Mutating a nanobody against a TonB C-terminal domain-containing protein

The target, from Gemmatimonadota: MRWSFSRLALCAVAAACVTTTTRAWLPSPANPTYTTTTAEPVLAEYVRLQCEVLRKAQHPDTGSARFVVDVDTSGTATRAELVRGTPDPLLDGVFGTVAAQLKFAAAPKAHREPVGIAYRCDGDRAHVTVTTPAR

The starting nanobody: EVQLVESGGGLVQAGGSLRLSCAASGFTLSDRPVYWYRQAPGKEREWVAAISSTGGTRYADSVKGRFTISRDNSKNTVYLQMNSLKPEDTAVYYCNVRDFDIRTGVPQYWGQGTQVTVSS

The two are predicted to dock like this:
């Protein structure tokens, strides 16, 4: 019982079948890191391109995703995991890629940061907000 | 050199079917979203279908149920299966690949297009 259907069910064995799907992104060390503020214009450009796709598919002009980002003691993201996606899984991938490139303040212990990414399509423009807890 | 080449267009009667191909060379499609667009004479280019790197698909309402986008990573190719074709589907069809590179933004690649003509 070993098929490409791992997304549907992995466990004929366990009472609580867990459908595992890769919803996590790893940073690329070759890429620069960004703050939430410097990430927003890059995300907005990609969302702008998606606004036509969303409109033509009759999806809402707004949406958001939530991630949990693993952060080491230097403040470097090591993994971003999707908790709740947008209506458009193509945007989830872009948002996850950026969430994995965020830089946080250094801390005494590795920890997990909730990150929200919200978008709005406005004609031929797009707006993106990246929200993290204070610290 | 990076190239996208569309093929499979042609003349077909209404109600017929065509399968378009978008083959990439010089880079790999498997980890990138791929989009189909079309442009009819005298009209703006419009989005038709998309497939994500994980296989999720999206369709414009005007083609939903008739068109199917798919990916064959072993051939580095994306397909658009077009069934129940109508004269209003007449257009040049373009393949678009977008990449997201946090350093350089959103580079895009476009093919040259393939003509689809649906006669009554």
């Amino acid at each position: 019982m070993r098929w490409s259907f791992s997304r549907l069910a992995l466990c004929a064995v366990a009472a609580a079948c867990v459908t595992t799907t890769t919803r996590a992104w790893l940073p690329s060390p070759a890429n620069p890191t960004y703050t939430t503020t410097t990430a927003e214009p890059v995300l907005a450009e990609y969302v702008r391109l998606q606004c036509e796709v969303l409109r033509k598919a009759q999806h809402p002009d707004t949406g958001s995703a939530r991630f949990v980002v693993d952060v080491d003691t230097s403040g470097t993201a090591t993994r971003a995991e999707l908790v709740r996606g947008t209506p458009d899984p193509l945007l989830d991938g872009v948002f996850g890629t950026v969430a994995a490139q965020l830089k946080f303040a250094a801390a005494p212990k590795a920890h997990r940061e909730p990150v929200g990414i919200a978008y709005r399509c406005d004609g031929d423009r797009a707006h993106v907000t990246v929200t993290t807890p204070a610290r | 050199e990076v190239q996208l080449v569309e093929s499979g267009g042609g003349l077909v009667q209404a109600g017929g079917s065509l399968r378009l191909s978008c083959a990439a060379s010089g880079f790999t499609l498997s980890d990138r979203p791929v989009y189909w667009y079309r442009q009819a004479p005298g009209k703006e280019r419009e989005w038709v279908a998309a497939i994500s790197s994980t296989g999720g698909t999206r369709y414009a309402d005007s083609v939903k149920g008739r068109f199917t986008i798919s990916r064959d990573n072993s051939k580095n190719t994306v397909y658009l299966q077009m069934n129940s074709l109508k004269p209003e589907d007449t257009a040049v069809y373009y393949c678009n690949v977008r990449d997201f590179d946090i350093r350089t933004g959103v580079p895009q690649y476009w093919g040259q297009g393939t003509q689809v003509t649906v006669s009554s």

The site centered on the target's helical residues Val42, Tyr46, Leu49, Gln50, Val53, Leu90 and Val94. The binder's CDR3 covered the Val42 end, its CDR1 residue Tyr35 hydrogen bonded to the middle, and its CDR2 and framework residue Trp47 covered the other end, around target Lys56, His59 and Pro89. Numbering runs sequentially along each chain and follows no antibody scheme.

All the structures and outcomes here were computed, and none was measured in a lab. Each mutant was compared with the baseline, meaning the best design so far, and every mutation was on the binder.

1. Aspartate 31 to asparagine in CDR1, with phenylalanine 100 to leucine in CDR3, gave a predicted gain and became the baseline. Position 31 had no stable contact either way. Leu100 kept target Val42, Tyr46 and Val94 but let go of Thr97 and Val98, while the binder shifted and its Arg58 reached target Leu90. The smaller hydrophobe may have seated better, though neither mutation was tested alone.

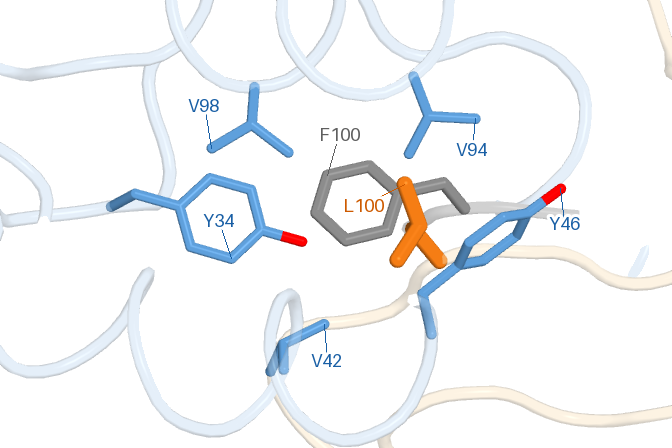
Phenylalanine 100 (gray) to leucine (orange), with target Tyr34, Val42, Tyr46, Val94 and Val98 in blue. The close-ups each come from a single predicted structure, whose polar contacts are dashed; some don't hold up in repeat predictions, and the text doesn't count them.

2. Arginine 103 to phenylalanine in CDR3 left computed binding about level and was not kept. Neither side chain held a contact with the target, which probably explains why trading a charge for a ring mattered so little.

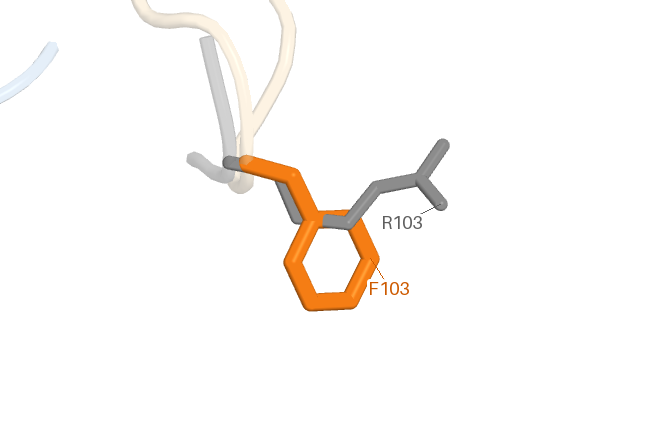
Arginine 103 to phenylalanine, with no target residue near enough to draw.

3. With glycine 105 to leucine in CDR3, computed binding fell sharply. Gly105 had only grazed target Val42, yet the mutant could not be placed reliably. The loop may need glycine's backbone freedom, or lack room for a side chain.

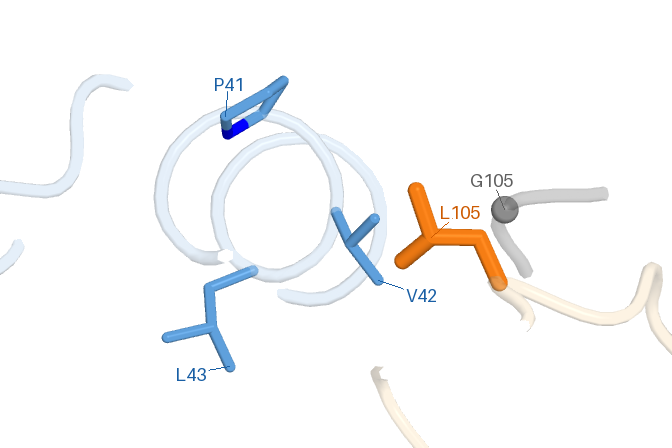
Glycine 105 to leucine, overlaid near target Pro41, Val42 and Leu43.

4. Arginine 32 to lysine in CDR1 and arginine 98 to aspartate in CDR3 produced a large predicted loss. Arg32 had rested on target Trp25, and Arg98 on target Tyr46 and Leu49, but no dependable binding mode remained. A short acid is a poor substitute for arginine's long stem, although the lysine may have contributed too.

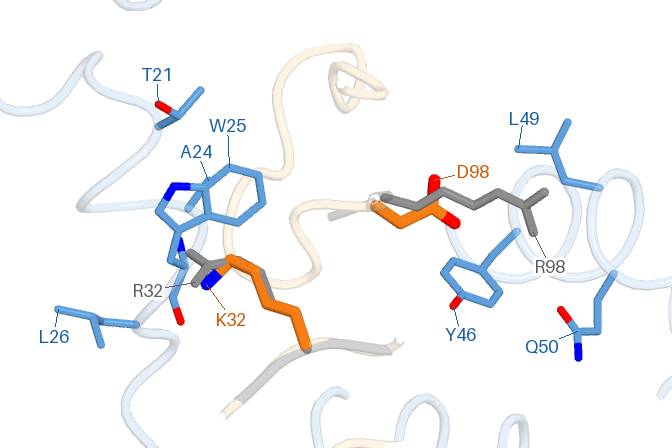
Arginine 32 to lysine and arginine 98 to aspartate, near target Trp25, Tyr46 and Leu49.

5. Tyrosine 59 to proline in CDR2, plus isoleucine 102 to threonine in CDR3, sent computed binding far down and left the binder's position uncertain. Tyr59 had brushed target Lys56 and Ala57, while Ile102 lay against target Thr33, Tyr34 and Thr38. Proline could have distorted the backbone, and threonine offered less nonpolar surface.

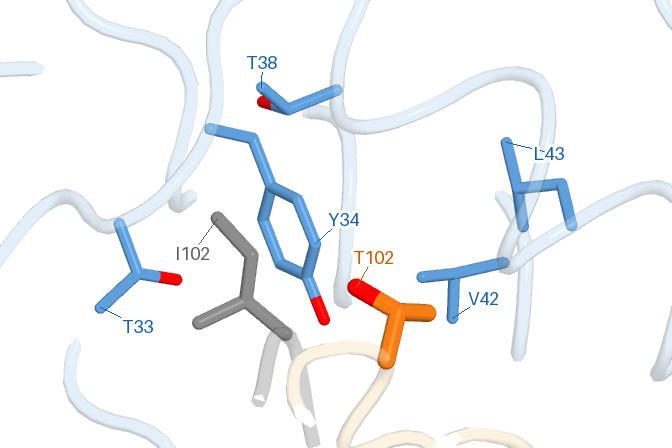
Isoleucine 102 to threonine, near target Thr33, Tyr34 and Thr38.

6. This mutant combined glycine 26 to threonine and phenylalanine 27 to tryptophan in CDR1 with arginine 98 to histidine and leucine 100 to glutamate in CDR3. The predicted loss was large, with no convincing complex. Gly26 had lacked a stable partner, Phe27 had touched target Trp25, and Arg98 and Leu100 had both met target Tyr46. Putting a charge beside target Val42 and Val94 is a plausible cause, but it was not isolated.

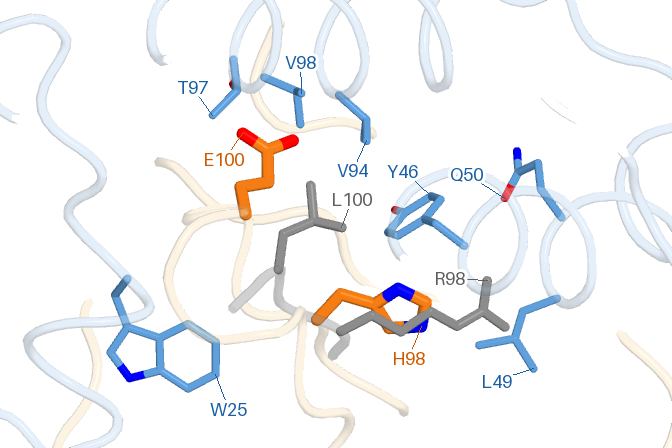
Arginine 98 to histidine and leucine 100 to glutamate, near target Tyr46, Leu49 and Val94.

7. Glycine 105 to asparagine brought a steep predicted loss. As with leucine, a light touch on target Val42 gave way to an unresolved binding mode. Polar and nonpolar replacements fared alike, which points to space or loop shape.

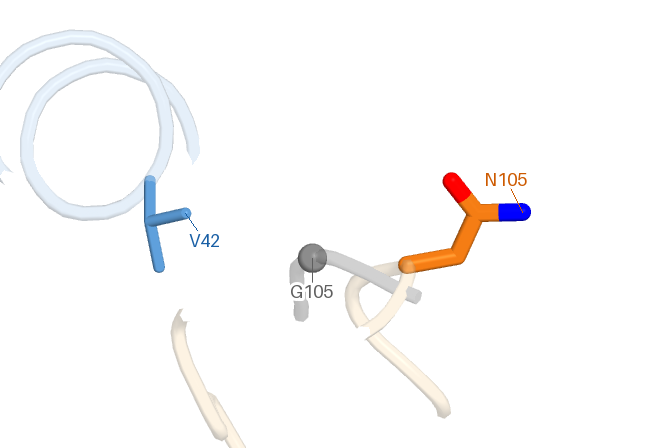
Glycine 105 to asparagine, beside target Val42.

8. After arginine 32 to aspartate and, in CDR2, arginine 58 to glutamate, computed binding dropped heavily. Arg32 had touched target Trp25. Arg58 had hydrogen bonded to target His59 and the Pro87 backbone while lying along Pro89 and Leu90. The mutant had no reliable placement, perhaps because these contacts were disrupted or because target Asp88 repelled the glutamate.

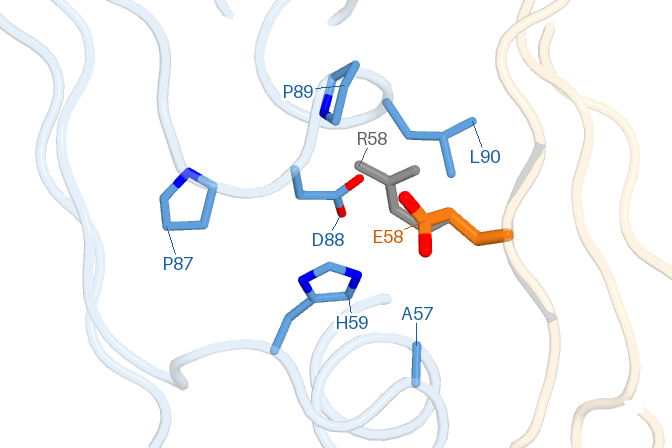
Arginine 58 to glutamate, near target His59, Pro87, Asp88 and Pro89.

9. Arginine 98 to isoleucine lowered computed binding. Isoleucine still met target Tyr46 and Leu49, but the binder's Arg58 lost its hydrogen bond to target Pro87 and its contact with Leu90. The local contacts did not explain the result.

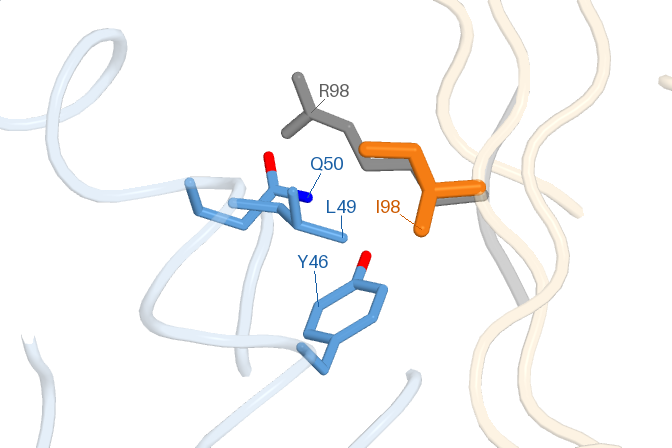
Arginine 98 to isoleucine, with target Tyr46, Leu49 and Gln50.

10. Tyrosine 35 to asparagine in CDR1 caused a large predicted loss. The tyrosine had hydrogen bonded to target Tyr46 and Gln50 and leaned on Val53, and without it no trustworthy complex emerged. Asparagine can also hydrogen bond, but presumably lacked the ring's reach and surface.

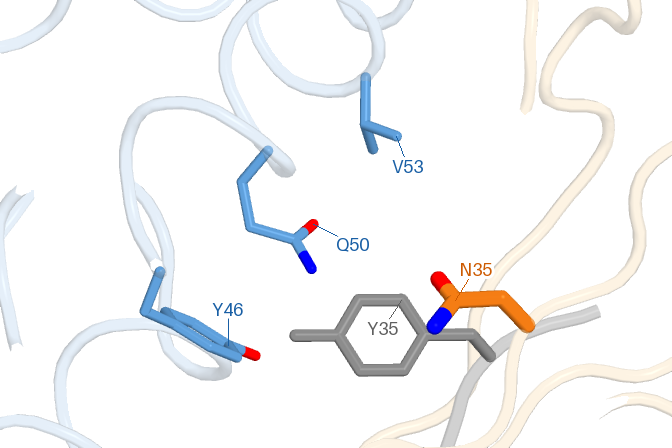
Tyrosine 35 to asparagine, with target Tyr46, Gln50 and Val53.

11. With phenylalanine 27 to serine in CDR1, computed binding went up, and the mutant became the baseline. The ring's contact with target Trp25 disappeared and serine formed nothing lasting in its place. That contact was evidently dispensable, but the gain had no clear explanation at the interface.

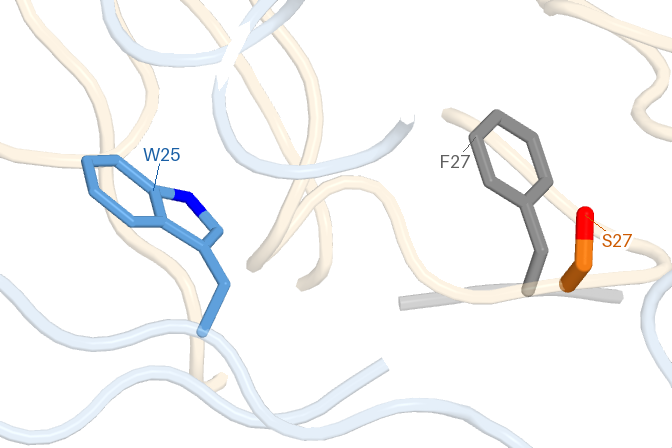
Phenylalanine 27 to serine, with target Trp25.

12. Leucine 100 to proline and isoleucine 102 to proline drove computed binding far down. Pro100 only skimmed target Tyr46 and Val94, and Pro102 gave up target Pro32, Tyr34 and Thr38. The binder shifted, losing contacts that included Tyr35 on target Val53 and the salt bridge from its Glu46 to target Lys56. The prolines likely forced CDR3 into a less suitable shape.

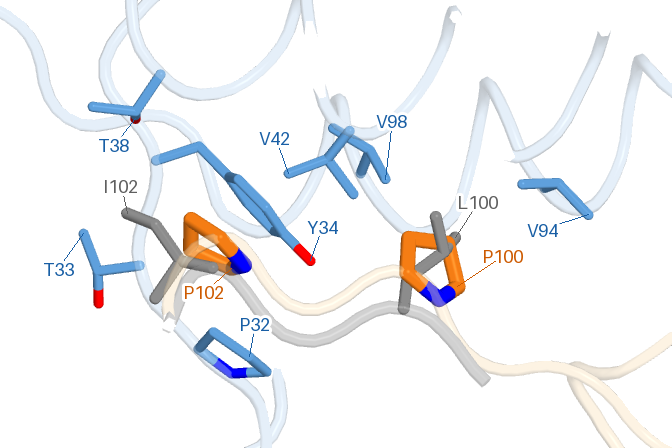
Leucine 100 and isoleucine 102 to proline, with target Pro32, Tyr34, Val42 and Val94.

13. Proline 33 to tyrosine in CDR1 came with serine 53 to threonine, threonine 54 to glutamate and arginine 58 to tyrosine in CDR2, for a large predicted loss. The binder moved, and position 33 loosened its hold on target Leu90. Position 53 left target Trp3, and position 54 left target Phe5 and Arg23. Tyr58 kept target Pro89 but none of arginine's hydrogen bonds. Added bulk may have displaced the loops, though no single mutation can be blamed.

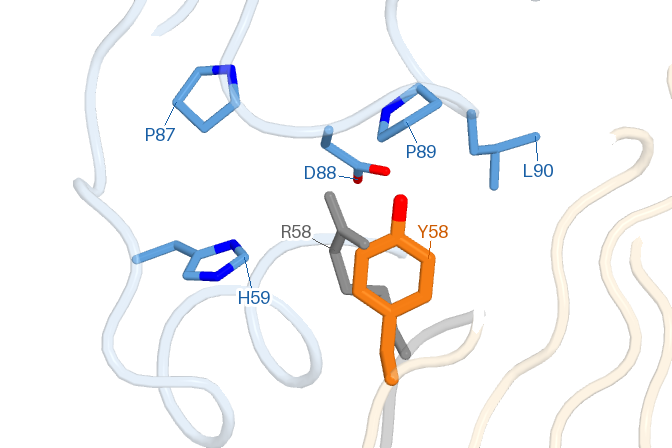
Arginine 58 to tyrosine, with target His59, Pro87 and Pro89.

14. Arginine 58 to isoleucine yielded a predicted gain and was carried forward. The hydrogen bonds to target His59 and Pro87 went, but isoleucine nestled among target Val53, His59, Pro89 and Leu90. Binder Tyr35 also reached target Leu90, and binder Ser52 met target Pro89, while some contacts elsewhere lapsed. Compact packing on this largely nonpolar patch seems to have outweighed the lost bonds.

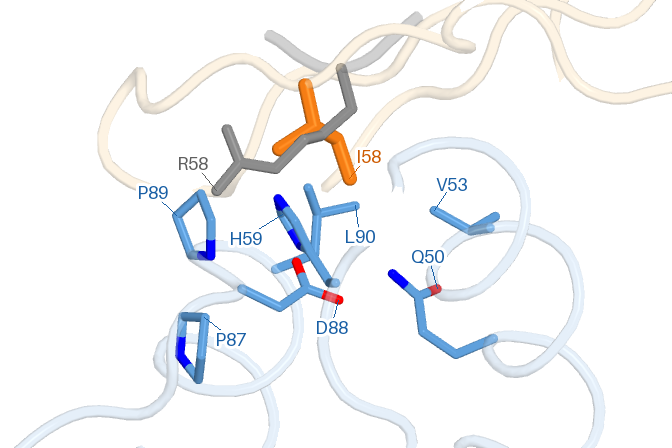
Arginine 58 to isoleucine, with target Val53, His59, Pro89 and Leu90.

15. Arginine 98 to isoleucine, made on this baseline, gave a predicted loss. Ile98 kept target Tyr46 but not Leu49, binder Pro33 came off target Leu90, and binder Ile58 came off target Val53. Distant contacts suffered in both backgrounds, suggesting that arginine helped set how the whole binder sat.

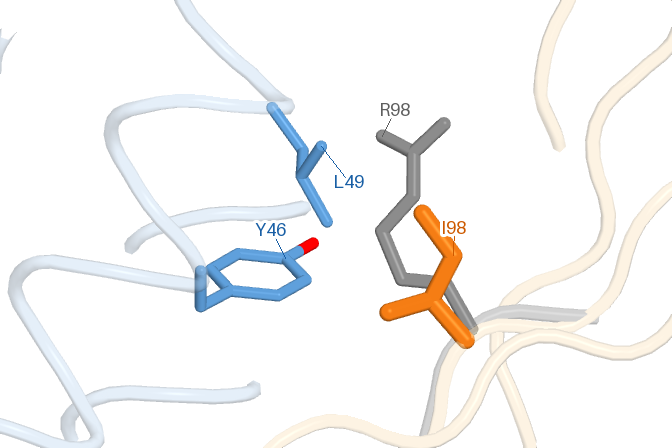
Arginine 98 to isoleucine, with target Tyr46 and Leu49.

16. Leucine 100 to arginine, aspartate 101 to valine, isoleucine 102 to arginine and valine 106 to leucine, all in CDR3, cut computed binding severely. Leu100 had covered target Val42, Tyr46 and Val94, and Val106 had covered target Glu45, Tyr46 and Leu49, with only glancing contact from positions 101 and 102. The mutant found no clear binding mode, possibly because the new charges faced a hydrophobic surface.

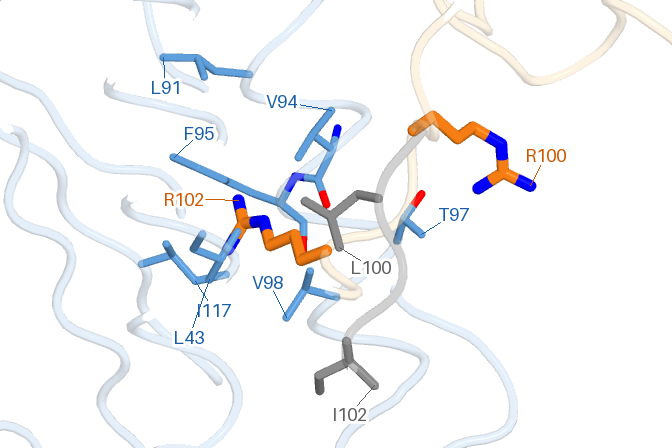
Leucine 100 and isoleucine 102 to arginine, near target Leu43, Val94, Phe95 and Val98.

17. Serine 53 to proline and threonine 54 to aspartate in CDR2, with isoleucine 102 to leucine and proline 107 to serine in CDR3, raised computed binding and became the baseline. These positions had made little or no contact in the preceding baseline. Now Pro53 lay on target Trp3, and Asp54 met target Trp3 and Phe5 and formed a salt bridge with Arg23. Leu102 reached target Pro32 and Tyr34, while Ser107 stayed unengaged. Binder Ile58 traded target His59 for Asp88. The charge pair and new packing plausibly helped, but their shares are unknown.

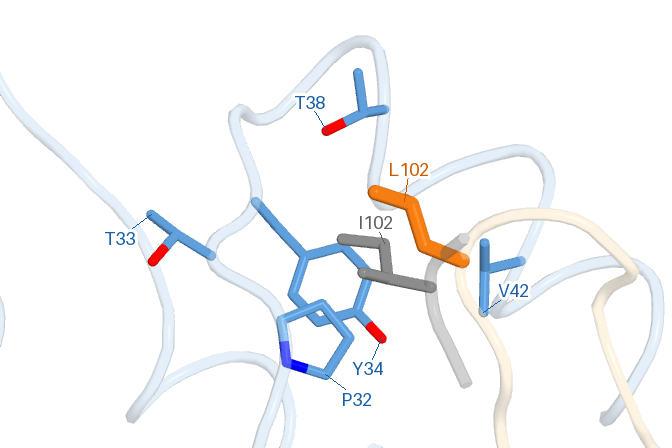
Isoleucine 102 to leucine, with target Pro32, Tyr34, Thr38 and Val42.

18. Proline 53 to isoleucine and glycine 56 to isoleucine in CDR2 made no real difference to computed binding and were not kept. Position 53 swapped packing on target Trp3 for a backbone hydrogen bond to it, and Ile56 pressed on target Pro89, which glycine had only grazed. Losses elsewhere, including binder Ala50 on target Leu90, may have offset the additions.

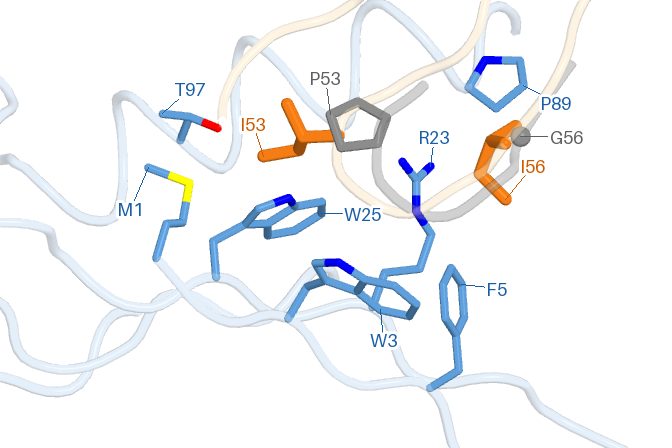
Proline 53 and glycine 56 to isoleucine, with target Trp3, Phe5, Arg23 and Pro89.

The best design was mutant 17, which also carried the mutations from mutants 1, 11 and 14. It showed a large predicted gain over the start, with a confidently modelled interface.

Its sequence: EVQLVESGGGLVQAGGSLRLSCAASGSTLSNRPVYWYRQAPGKEREWVAAISPDGGTIYADSVKGRFTISRDNSKNTVYLQMNSLKPEDTAVYYCNVRDLDLRTGVSQYWGQGTQVTVSS

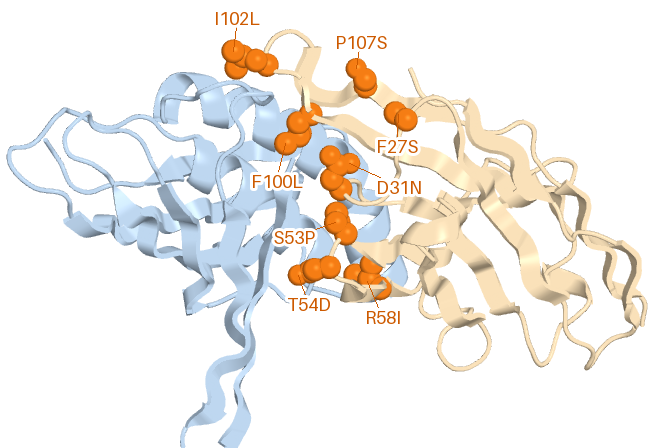
The final complex, with the target pale blue, the binder pale orange and the side chains that differ from the start as orange spheres.

For this target, the predictions favored a binder with tyrosine at 35, hydrogen bonding to target Tyr46 and Gln50, amid aliphatic side chains: Ile58 near target Val53, Leu100 on target Val42 and Val94, and Leu102 on target Pro32 and Tyr34. They preferred the long Arg98 to isoleucine beside target Tyr46. Pro53 and the short acid Asp54 suited the target strands bearing Trp3, Phe5 and Arg23, although these, like both leucines, were supported only in combination. The binder's Val106 and framework residues Glu46, Trp47 and Asp61 also carried the interface, without being tested individually.

The predictions argued against shortening Tyr35 or adding a side chain at Gly105. With less certainty, since the mutations came in groups, they also disfavored charges or prolines at 100 and 102, acids at 58 and 98, and extra bulk across 33, 53 and 54.